The binder covered a mostly helical surface of its target, a chemoreceptor zinc-binding domain-containing protein from Pseudomonadota. One target helix supplied most of the site, with small and nonpolar side chains set among arginines, while a loop and other helical segments formed the edges.

Target sequence: MVHTHTAHDPVLDHSRRMTKEEALRQVRLAKSSHIRWRAYVQAMVAGLKIEEKRAPIHHKECDFGHWFYNDGFRAFGHWQIYQDVEYSHELLHAVYQLVFNACGNGEQARAAALAEQLVGISHSLLEAIALLEEEMQASSQELF

Starting minibinder, 63 residues: MKKYSEEEILDLSEEDYDEFLDWLLEEVEVNGVTLEEIAEDWGISPKYVSVLKVIFDEAKHVR

Modelled complex:
């Protein structure tokens, strides 16, 4: 902050802003969390019993979603690429709900077919996250 | 590399998981080891090789 007499103004909520370094770390964690989430889903399709909390159905409840819809959204929600990530992430969870329901009904062949649809969506999500990361790196802004 | 069961891989700490991902990519892409060979060496059931495949394919995509 360059204006010391108004530093940490509660109305502006400056205490909730993050550095570029922090934002890039959250994106890296998001990519790793997504891979682990995909692995949980594949384990479920392969027949392992996986608790819902390990691969949450609701998009705001997964590890990525907690950051993405709170601090991340406040800082970057107006960026077009952030909205593209949001779309792909919500689509991923919508298809996952179908996989989860098929597994719960004992329809493992249908679950596997639906899980195959997650592959393309997952790759689109990760590509959008990579573009978000590039835009963060290219920004001259150091506090978000 | 510390060998893990399929369930242990899913429960690794953030640091251990990142180390595992880097190791997995190098073993397959540089050293030419197949996912099936890794599973056999680690005692992972063949039916869970698909979990390793998802991990590898997704990690490769972000690399």
């Amino acid at each position: 902050m360059v204006h010391t007499h108004t530093a940490h103004d509660p109305v502006l909520d400056h205490s909730r802003r993050m550095t570029k370094e922090e934002a890039l770390r959250q994106v890296r964690l998001a990519k790793s969390s997504h891979i682990r989430w995909r692995a949980y889903v594949q384990a479920m399709v392969a027949g392992l019993k996986i608790e819902e909390k390990r691969a949450p159905i609701h998009h705001k409840e997964c590890d990525f979603g907690h950051w993405f819809y709170n601090d991340g959204f406040r800082a970057f929600g107006h960026w077009q690429i952030y909205q593209d990530v949001e779309y792909s992430h919500e689509l991923l969870h919508a298809v996952y709900q179908l996989v989860f329901n098929a597994c719960g009904n004992g329809e493992q062949a249908r679950a596997a077919a639906l899980a195959e649809q997650l592959v393309g969506i997952s790759h689109s999500l990760l590509e959008a996250i990579a573009l978000l990361e590039e835009e963060m790196q290219a920004s001259s802004q150091e506090l978000f | 590399m510390k060998k893990y069961s399929e369930e242990e891989i899913l429960d690794l700490s953030e640091e251990d998981y990142d180390e595992f991902l880097d190791w997995l990519l190098e073993e397959v892409e540089v050293n030419g080891v197949t996912l099936e060979e890794i599973a056999e060496d680690w005692g992972i059931s063949p039916k869970y090789v698909s979990v390793l495949k998802v991990i590898f394919d997704e990690a490769k995509h972000v690399r």

At the start, binder helix 2 placed Tyr17, Asp18 and Leu21 along the target from Arg28 to Arg36. Binder helix 4 covered target Ile35, Arg38, Ala39 and Gln42 and reached across to His123 and Leu126. All structures and binding effects described here were computed, not measured.

## Round 1: positions 14 and 58

With Glu14→Val and Glu58→Pro in the binder, predicted affinity was lower. Glu14 had only grazed target Leu29 and Arg36, but Glu58 had lain against target Ile35, formed a salt bridge with Arg38 and hydrogen-bonded to Ser122 and His123. Proline removes that charge and tends to disrupt a helix, a plausible cause, although the variant could not be placed reliably and neither substitution was isolated.

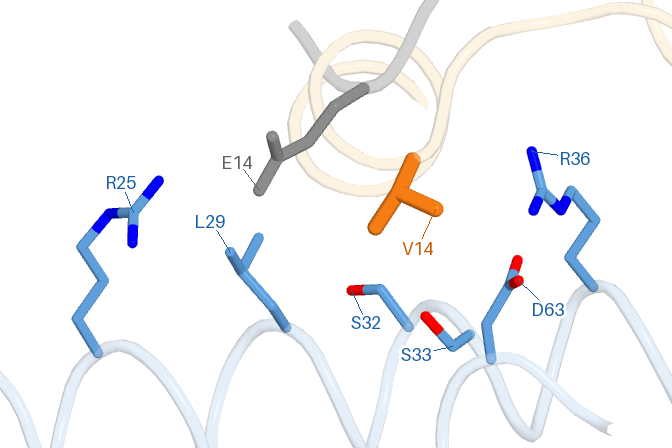
Glu14→Val near target Leu29 and Arg36, with the old side chain gray, the new one orange and target residues blue. Here and below, any dashes link polar atoms that lie close in one sampled model; only those that persist from model to model count as bonds in the text.

## Round 2: position 58

Glu58→Lys alone was predicted to be severely damaging. No dependable bound structure emerged, but the substitution put a positive charge where an acid had paired with target Arg38, probably turning attraction into repulsion.

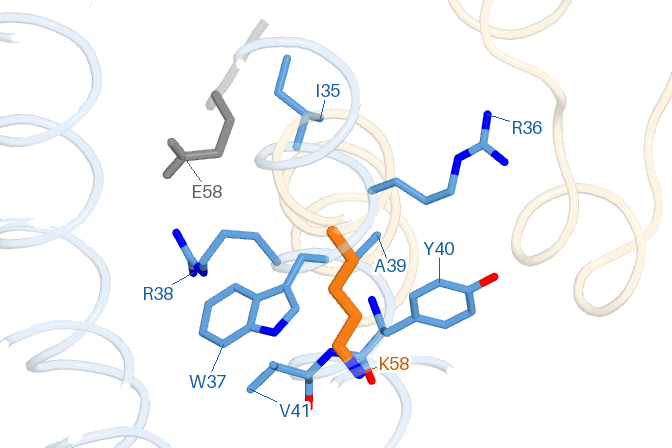
Glu58→Lys near target Ile35 and Arg38, with the variant superposed on the earlier pose.

## Round 3: positions 21 and 54

A binder carrying Leu21→Met and Val54→Tyr was predicted to bind much more weakly. Leu21 had rested on target Ile35, and Val54 against target Arg38 and Gln42. A tyrosine ring may be too large for the valine's space, but with paired changes and an uncertain binding mode, that remains a guess.

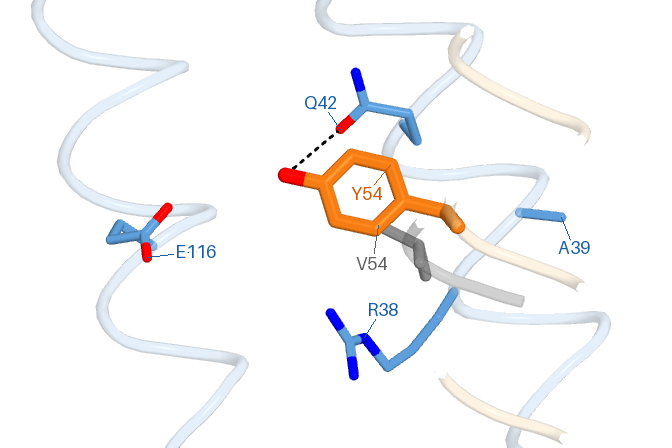
Val54→Tyr beside target Arg38, Ala39 and Gln42.

## Round 4: position 48

Tyr48→Val, in a binder loop, was predicted to be tolerated, leaving affinity about the same. The tyrosine had covered target Ala46 and Leu48, whereas valine scarcely reached Leu48. Binder Lys47 now met that leucine and binder Glu14 paired with target Arg36, perhaps compensating. The starting design remained the running best.

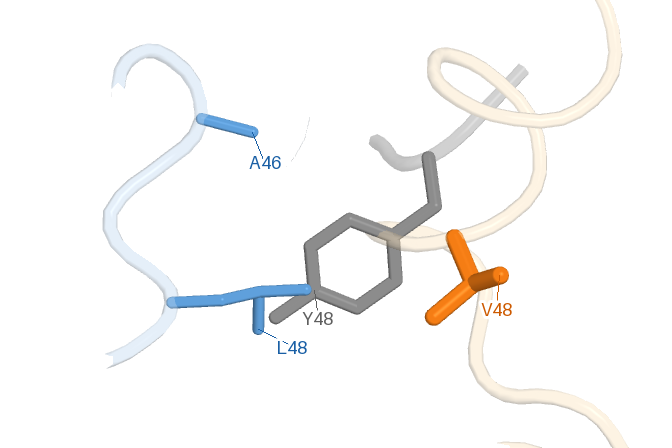
Tyr48→Val next to target Ala46 and Leu48.

## Round 5: positions 55 and 58

Ile55→Met and Glu58→Asp, both in helix 4, together gave higher predicted affinity. Met55 kept the contact with target Ala39, and the shorter Asp58 kept the salt bridge to target Arg38, which binder Asp57 now joined. Binder Leu10 also gained a backbone hydrogen bond to target Arg36.

Yet both substituted positions lost touch with target Ile35, and the hydrogen bonds to target Ser122 and His123 disappeared, so the contacts do not readily explain the gain. The pair was carried forward.

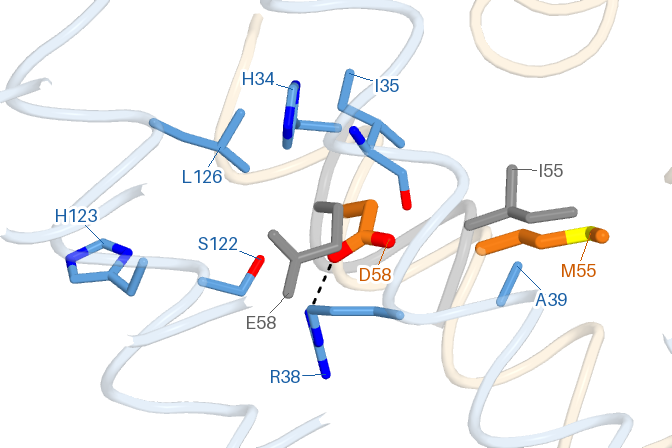
Glu58→Asp and Ile55→Met with target Ile35, Arg38, Ala39 and His123.

## Round 6: position 61

His61→Phe was predicted to be advantageous and entered the running best. Near the end of helix 4, the histidine had touched only target His123; phenylalanine extended across His123, Leu126 and Glu127. The larger, less polar ring probably buried this edge of the site more effectively.

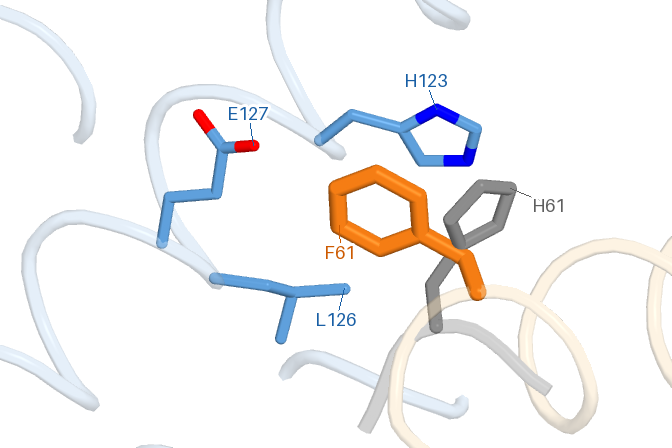
His61→Phe against target His123, Leu126 and Glu127.

## Round 7: position 50

After Ser50→Pro, predicted affinity was far lower. The serine, early in helix 4, had both touched and hydrogen-bonded to target Gln42. Proline preserved the contact but had no hydroxyl for the bond. That loss, possibly together with proline's constraint on the backbone, could account for the drop.

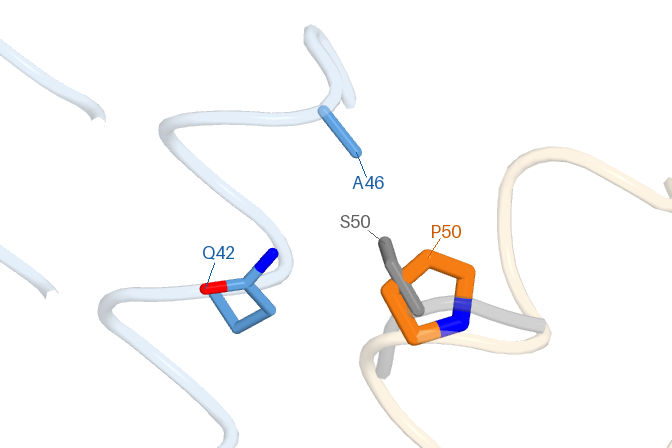
Ser50→Pro near target Gln42 and Ala46.

## Round 8: position 14

The Glu14→Leu variant was predicted to bind more tightly and became the running best. Glutamate had by now settled against target Leu29 and Ser32, and leucine reached Ser33 as well. This uncharged patch plausibly suits a hydrocarbon better than a carboxylate, which is costly to remove from water. Along the same helix, binder Glu15 gained a salt bridge to target Arg25, and binder Tyr17 met target Ser32.

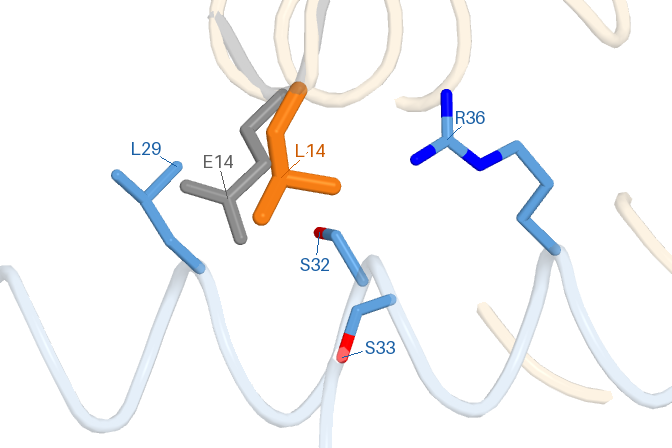
Glu14→Leu among target Leu29, Ser32 and Ser33, with the old binder superposed on the new pose.

## Round 9: position 21

Leu21→Arg was predicted to be highly damaging. Leucine had fitted against target Ser32 and Ile35, but arginine only brushed Ile35, and binder Glu15 lost its salt bridge to target Arg25. A long cationic side chain seems poorly matched to a nonpolar spot on an arginine-rich face.

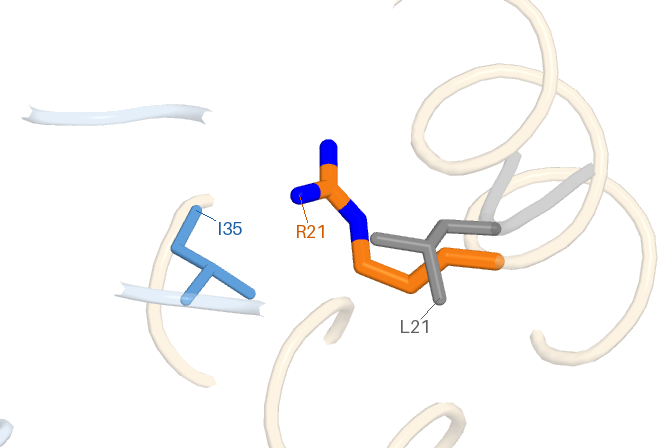
Leu21→Arg beside target Ile35, with the old binder superposed on the new pose.

## Round 10: position 18

Asp18→Phe left predicted affinity much lower. The aspartate had formed a salt bridge with target Arg28 and a hydrogen bond with Ser32. Phenylalanine lay against target Ser32 and Ile35 but could make neither bond, and binder Leu14 slipped off target Leu29 and Ser33. Extra nonpolar surface apparently could not replace the polar anchor.

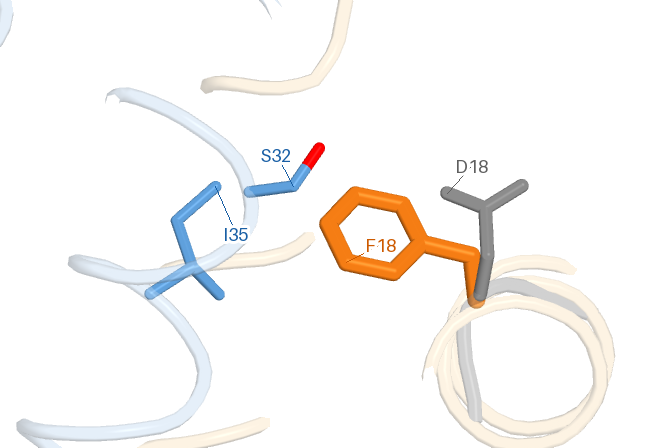
Asp18→Phe near target Ser32 and Ile35, with the old binder superposed on the new pose.

## Round 11: positions 16 and 17

Together, Asp16→Glu and Tyr17→Phe were predicted to be advantageous, and both were kept. Position 16 had no persistent target contact with either side chain. Phe17 retained the tyrosine's contacts with target Ser32 and Arg36 and added Ile35, while binder Asp18 replaced Glu15 as the partner of target Arg25. Removing the hydroxyl may have let the ring settle toward the isoleucine, although a contribution from Glu16 cannot be excluded.

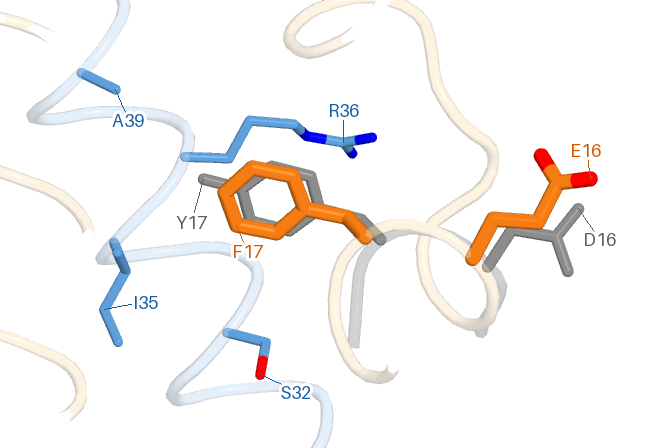
Tyr17→Phe and Asp16→Glu with target Ser32, Ile35 and Arg36.

## Round 12: positions 18 and 57

With Asp18→Glu and Asp57→Asn, the design was predicted to bind more weakly. Glu18 still hydrogen-bonded to target Ser32 but lost the salt bridges to Arg25 and Arg28, and binder Dummy22 also parted from target Arg28. Position 57 made no lasting target contact before or after. This suggests that length matters alongside charge at position 18, though the change was not tested alone.

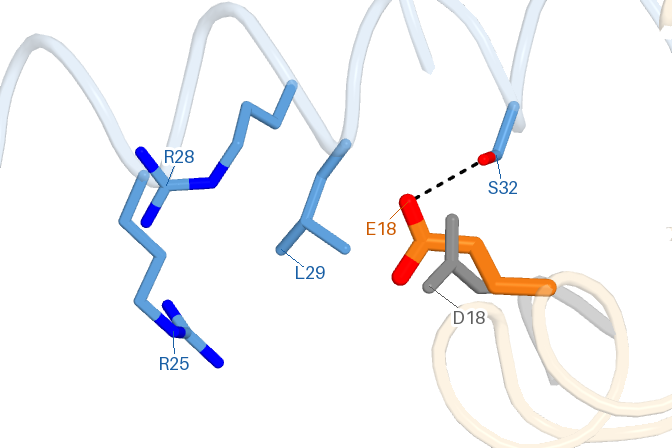
Asp18→Glu among target Arg25, Arg28, Leu29 and Ser32.

## Round 13: positions 12 and 17

Combining Leu12→Lys with Phe17→Tyr gave far lower predicted affinity. Lys12, in a loop, preserved the backbone hydrogen bond to target Arg36. Tyr17 kept target Ile35 and Arg36 but lost Ser32, and binder Asp18 separated from target Arg25. The restored hydroxyl, the new positive charge near an arginine, or both may have been responsible.

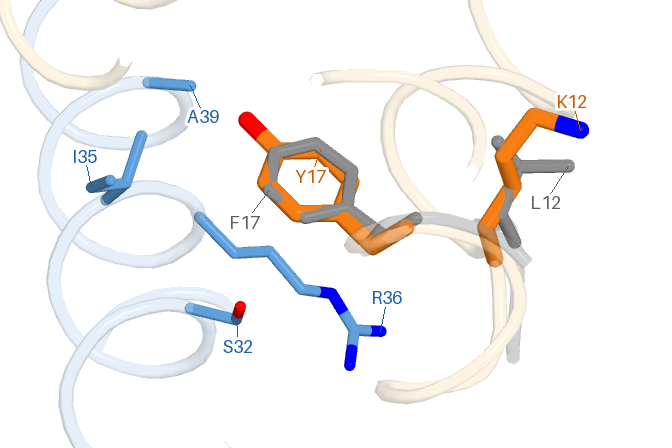
Phe17→Tyr and Leu12→Lys with target Ser32, Ile35 and Arg36.

## Round 14: positions 7 and 17

Glu7→Ile with Phe17→Trp was predicted to be damaging. Neither residue at position 7 engaged the target consistently. Tryptophan kept the phenylalanine's contacts and added a hydrogen bond to the backbone of target Ser32, but binder Asp18 again lost target Arg25. The bulkier ring may have nudged helix 2, or Ile7 may have affected the binder itself.

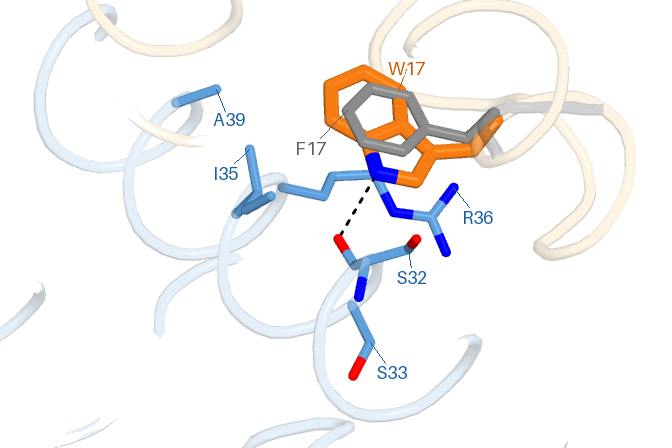
Phe17→Trp beside target Ser32, Ile35 and Arg36.

## Round 15: positions 14 and 61

For Leu14→Asp plus Phe61→Glu, predicted affinity was lower. Asp14 exchanged the leucine's packing for a salt bridge to target Arg36, which also brought it close to the negative charge of target Asp63. Glu61 hardly reached target His123 and no longer covered Leu126 or Glu127. Both losses fit the earlier single substitutions, which had favored nonpolar side chains at these positions.

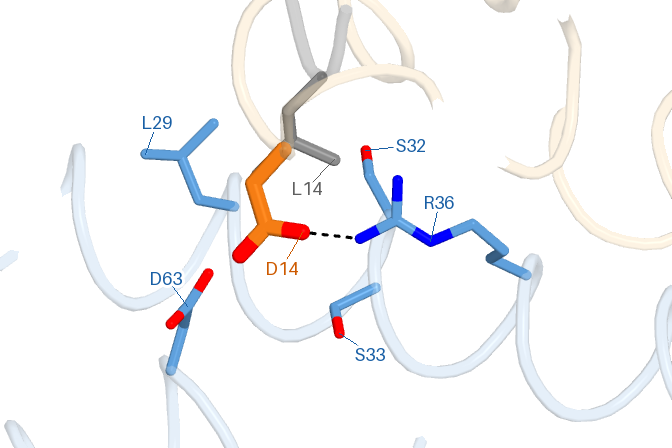
Leu14→Asp near target Leu29, Arg36 and Asp63.

## Round 16: positions 6 and 15

The variant with Glu6→Asp and Glu15→Leu was predicted to bind far more weakly. Glu6 had only skimmed target Leu48, and Glu15 target Arg25 and Leu29, and the new complex could not be modelled with confidence. Losing an acid near the target's arginines may have mattered, but such marginal contacts do not explain so large a fall.

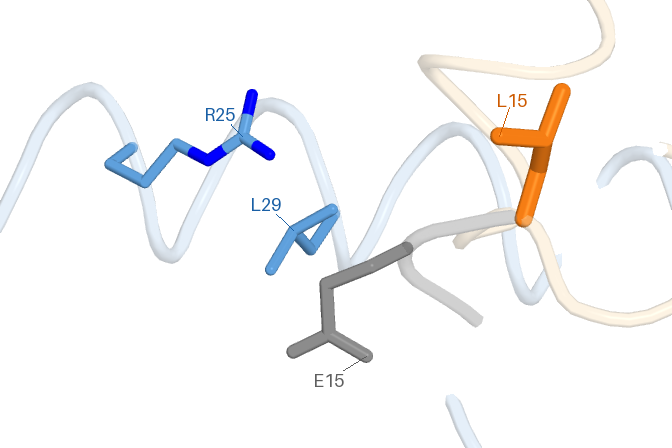
Glu15→Leu near target Arg25 and Leu29, with the variant superposed on the earlier pose.

## Round 17: position 21

Leu21→Phe was predicted to be strongly damaging. The ring still met target Ile35 but lost Ser32. Binder Phe17 also came away from both residues, and binder Asp18 from target Arg25. Hydrophobicity alone appears insufficient here: the larger, rigid side chain probably kept its neighbors from seating.

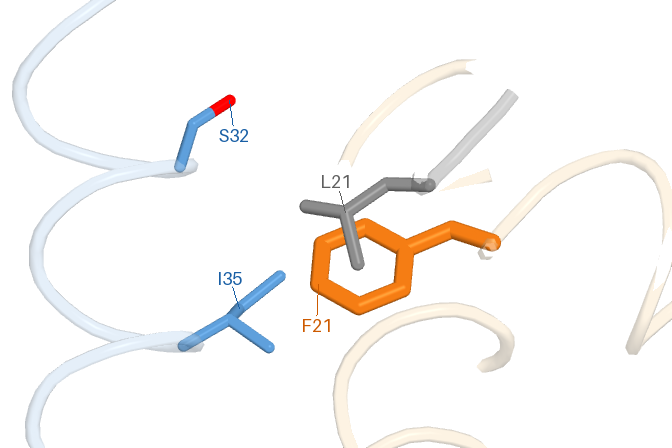
Leu21→Phe next to target Ser32 and Ile35.

## What this target wants from a binder

The best design came from round 11 and carried Glu14→Leu, Asp16→Glu, Tyr17→Phe, Ile55→Met, Glu58→Asp and His61→Phe. Its interface was modelled confidently, and its predicted affinity was far higher than at the start.

Final sequence: MKKYSEEEILDLSLEEFDEFLDWLLEEVEVNGVTLEEIAEDWGISPKYVSVLKVMFDDAKFVR

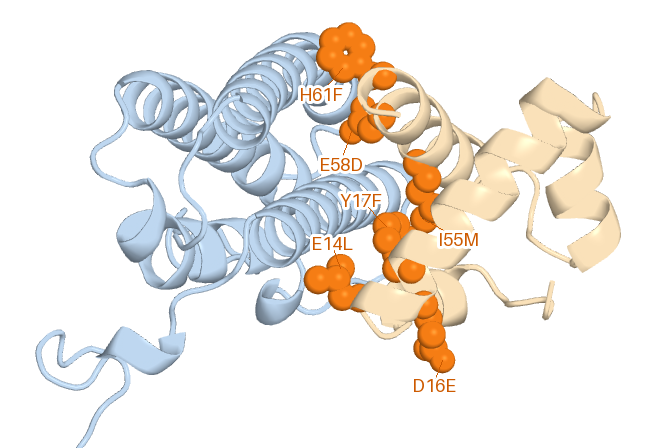
The final complex, with the target pale blue, the binder pale orange and side chains that differ from the start as orange spheres.

The predictions favor nonpolar side chains of closely matched size on binder helices 2 and 4. The clearest cases are Leu14 over target Leu29, Leu21 on target Ile35, and Phe61 across target His123, Leu126 and Glu127. Binder Phe17 and Met55 are supported only as members of pairs, while binder Val51 and Val54 cover the area around target Ala39 and Gln42.

They also favor short polar side chains around that packing: binder Asp18 for target Arg25, Arg28 and Ser32, binder Asp58 for target Arg38, and binder Ser50 for target Gln42. Binder loop position 48 tolerated a smaller residue.

They disfavor positive charge at binder positions 21 and 58, phenylalanine at 18 or 21, and proline at 50. Paired substitutions also argue, less firmly, against proline at 58, tyrosine at 54, a longer acid at 18, tyrosine or tryptophan at 17, and acids at 14 and 61.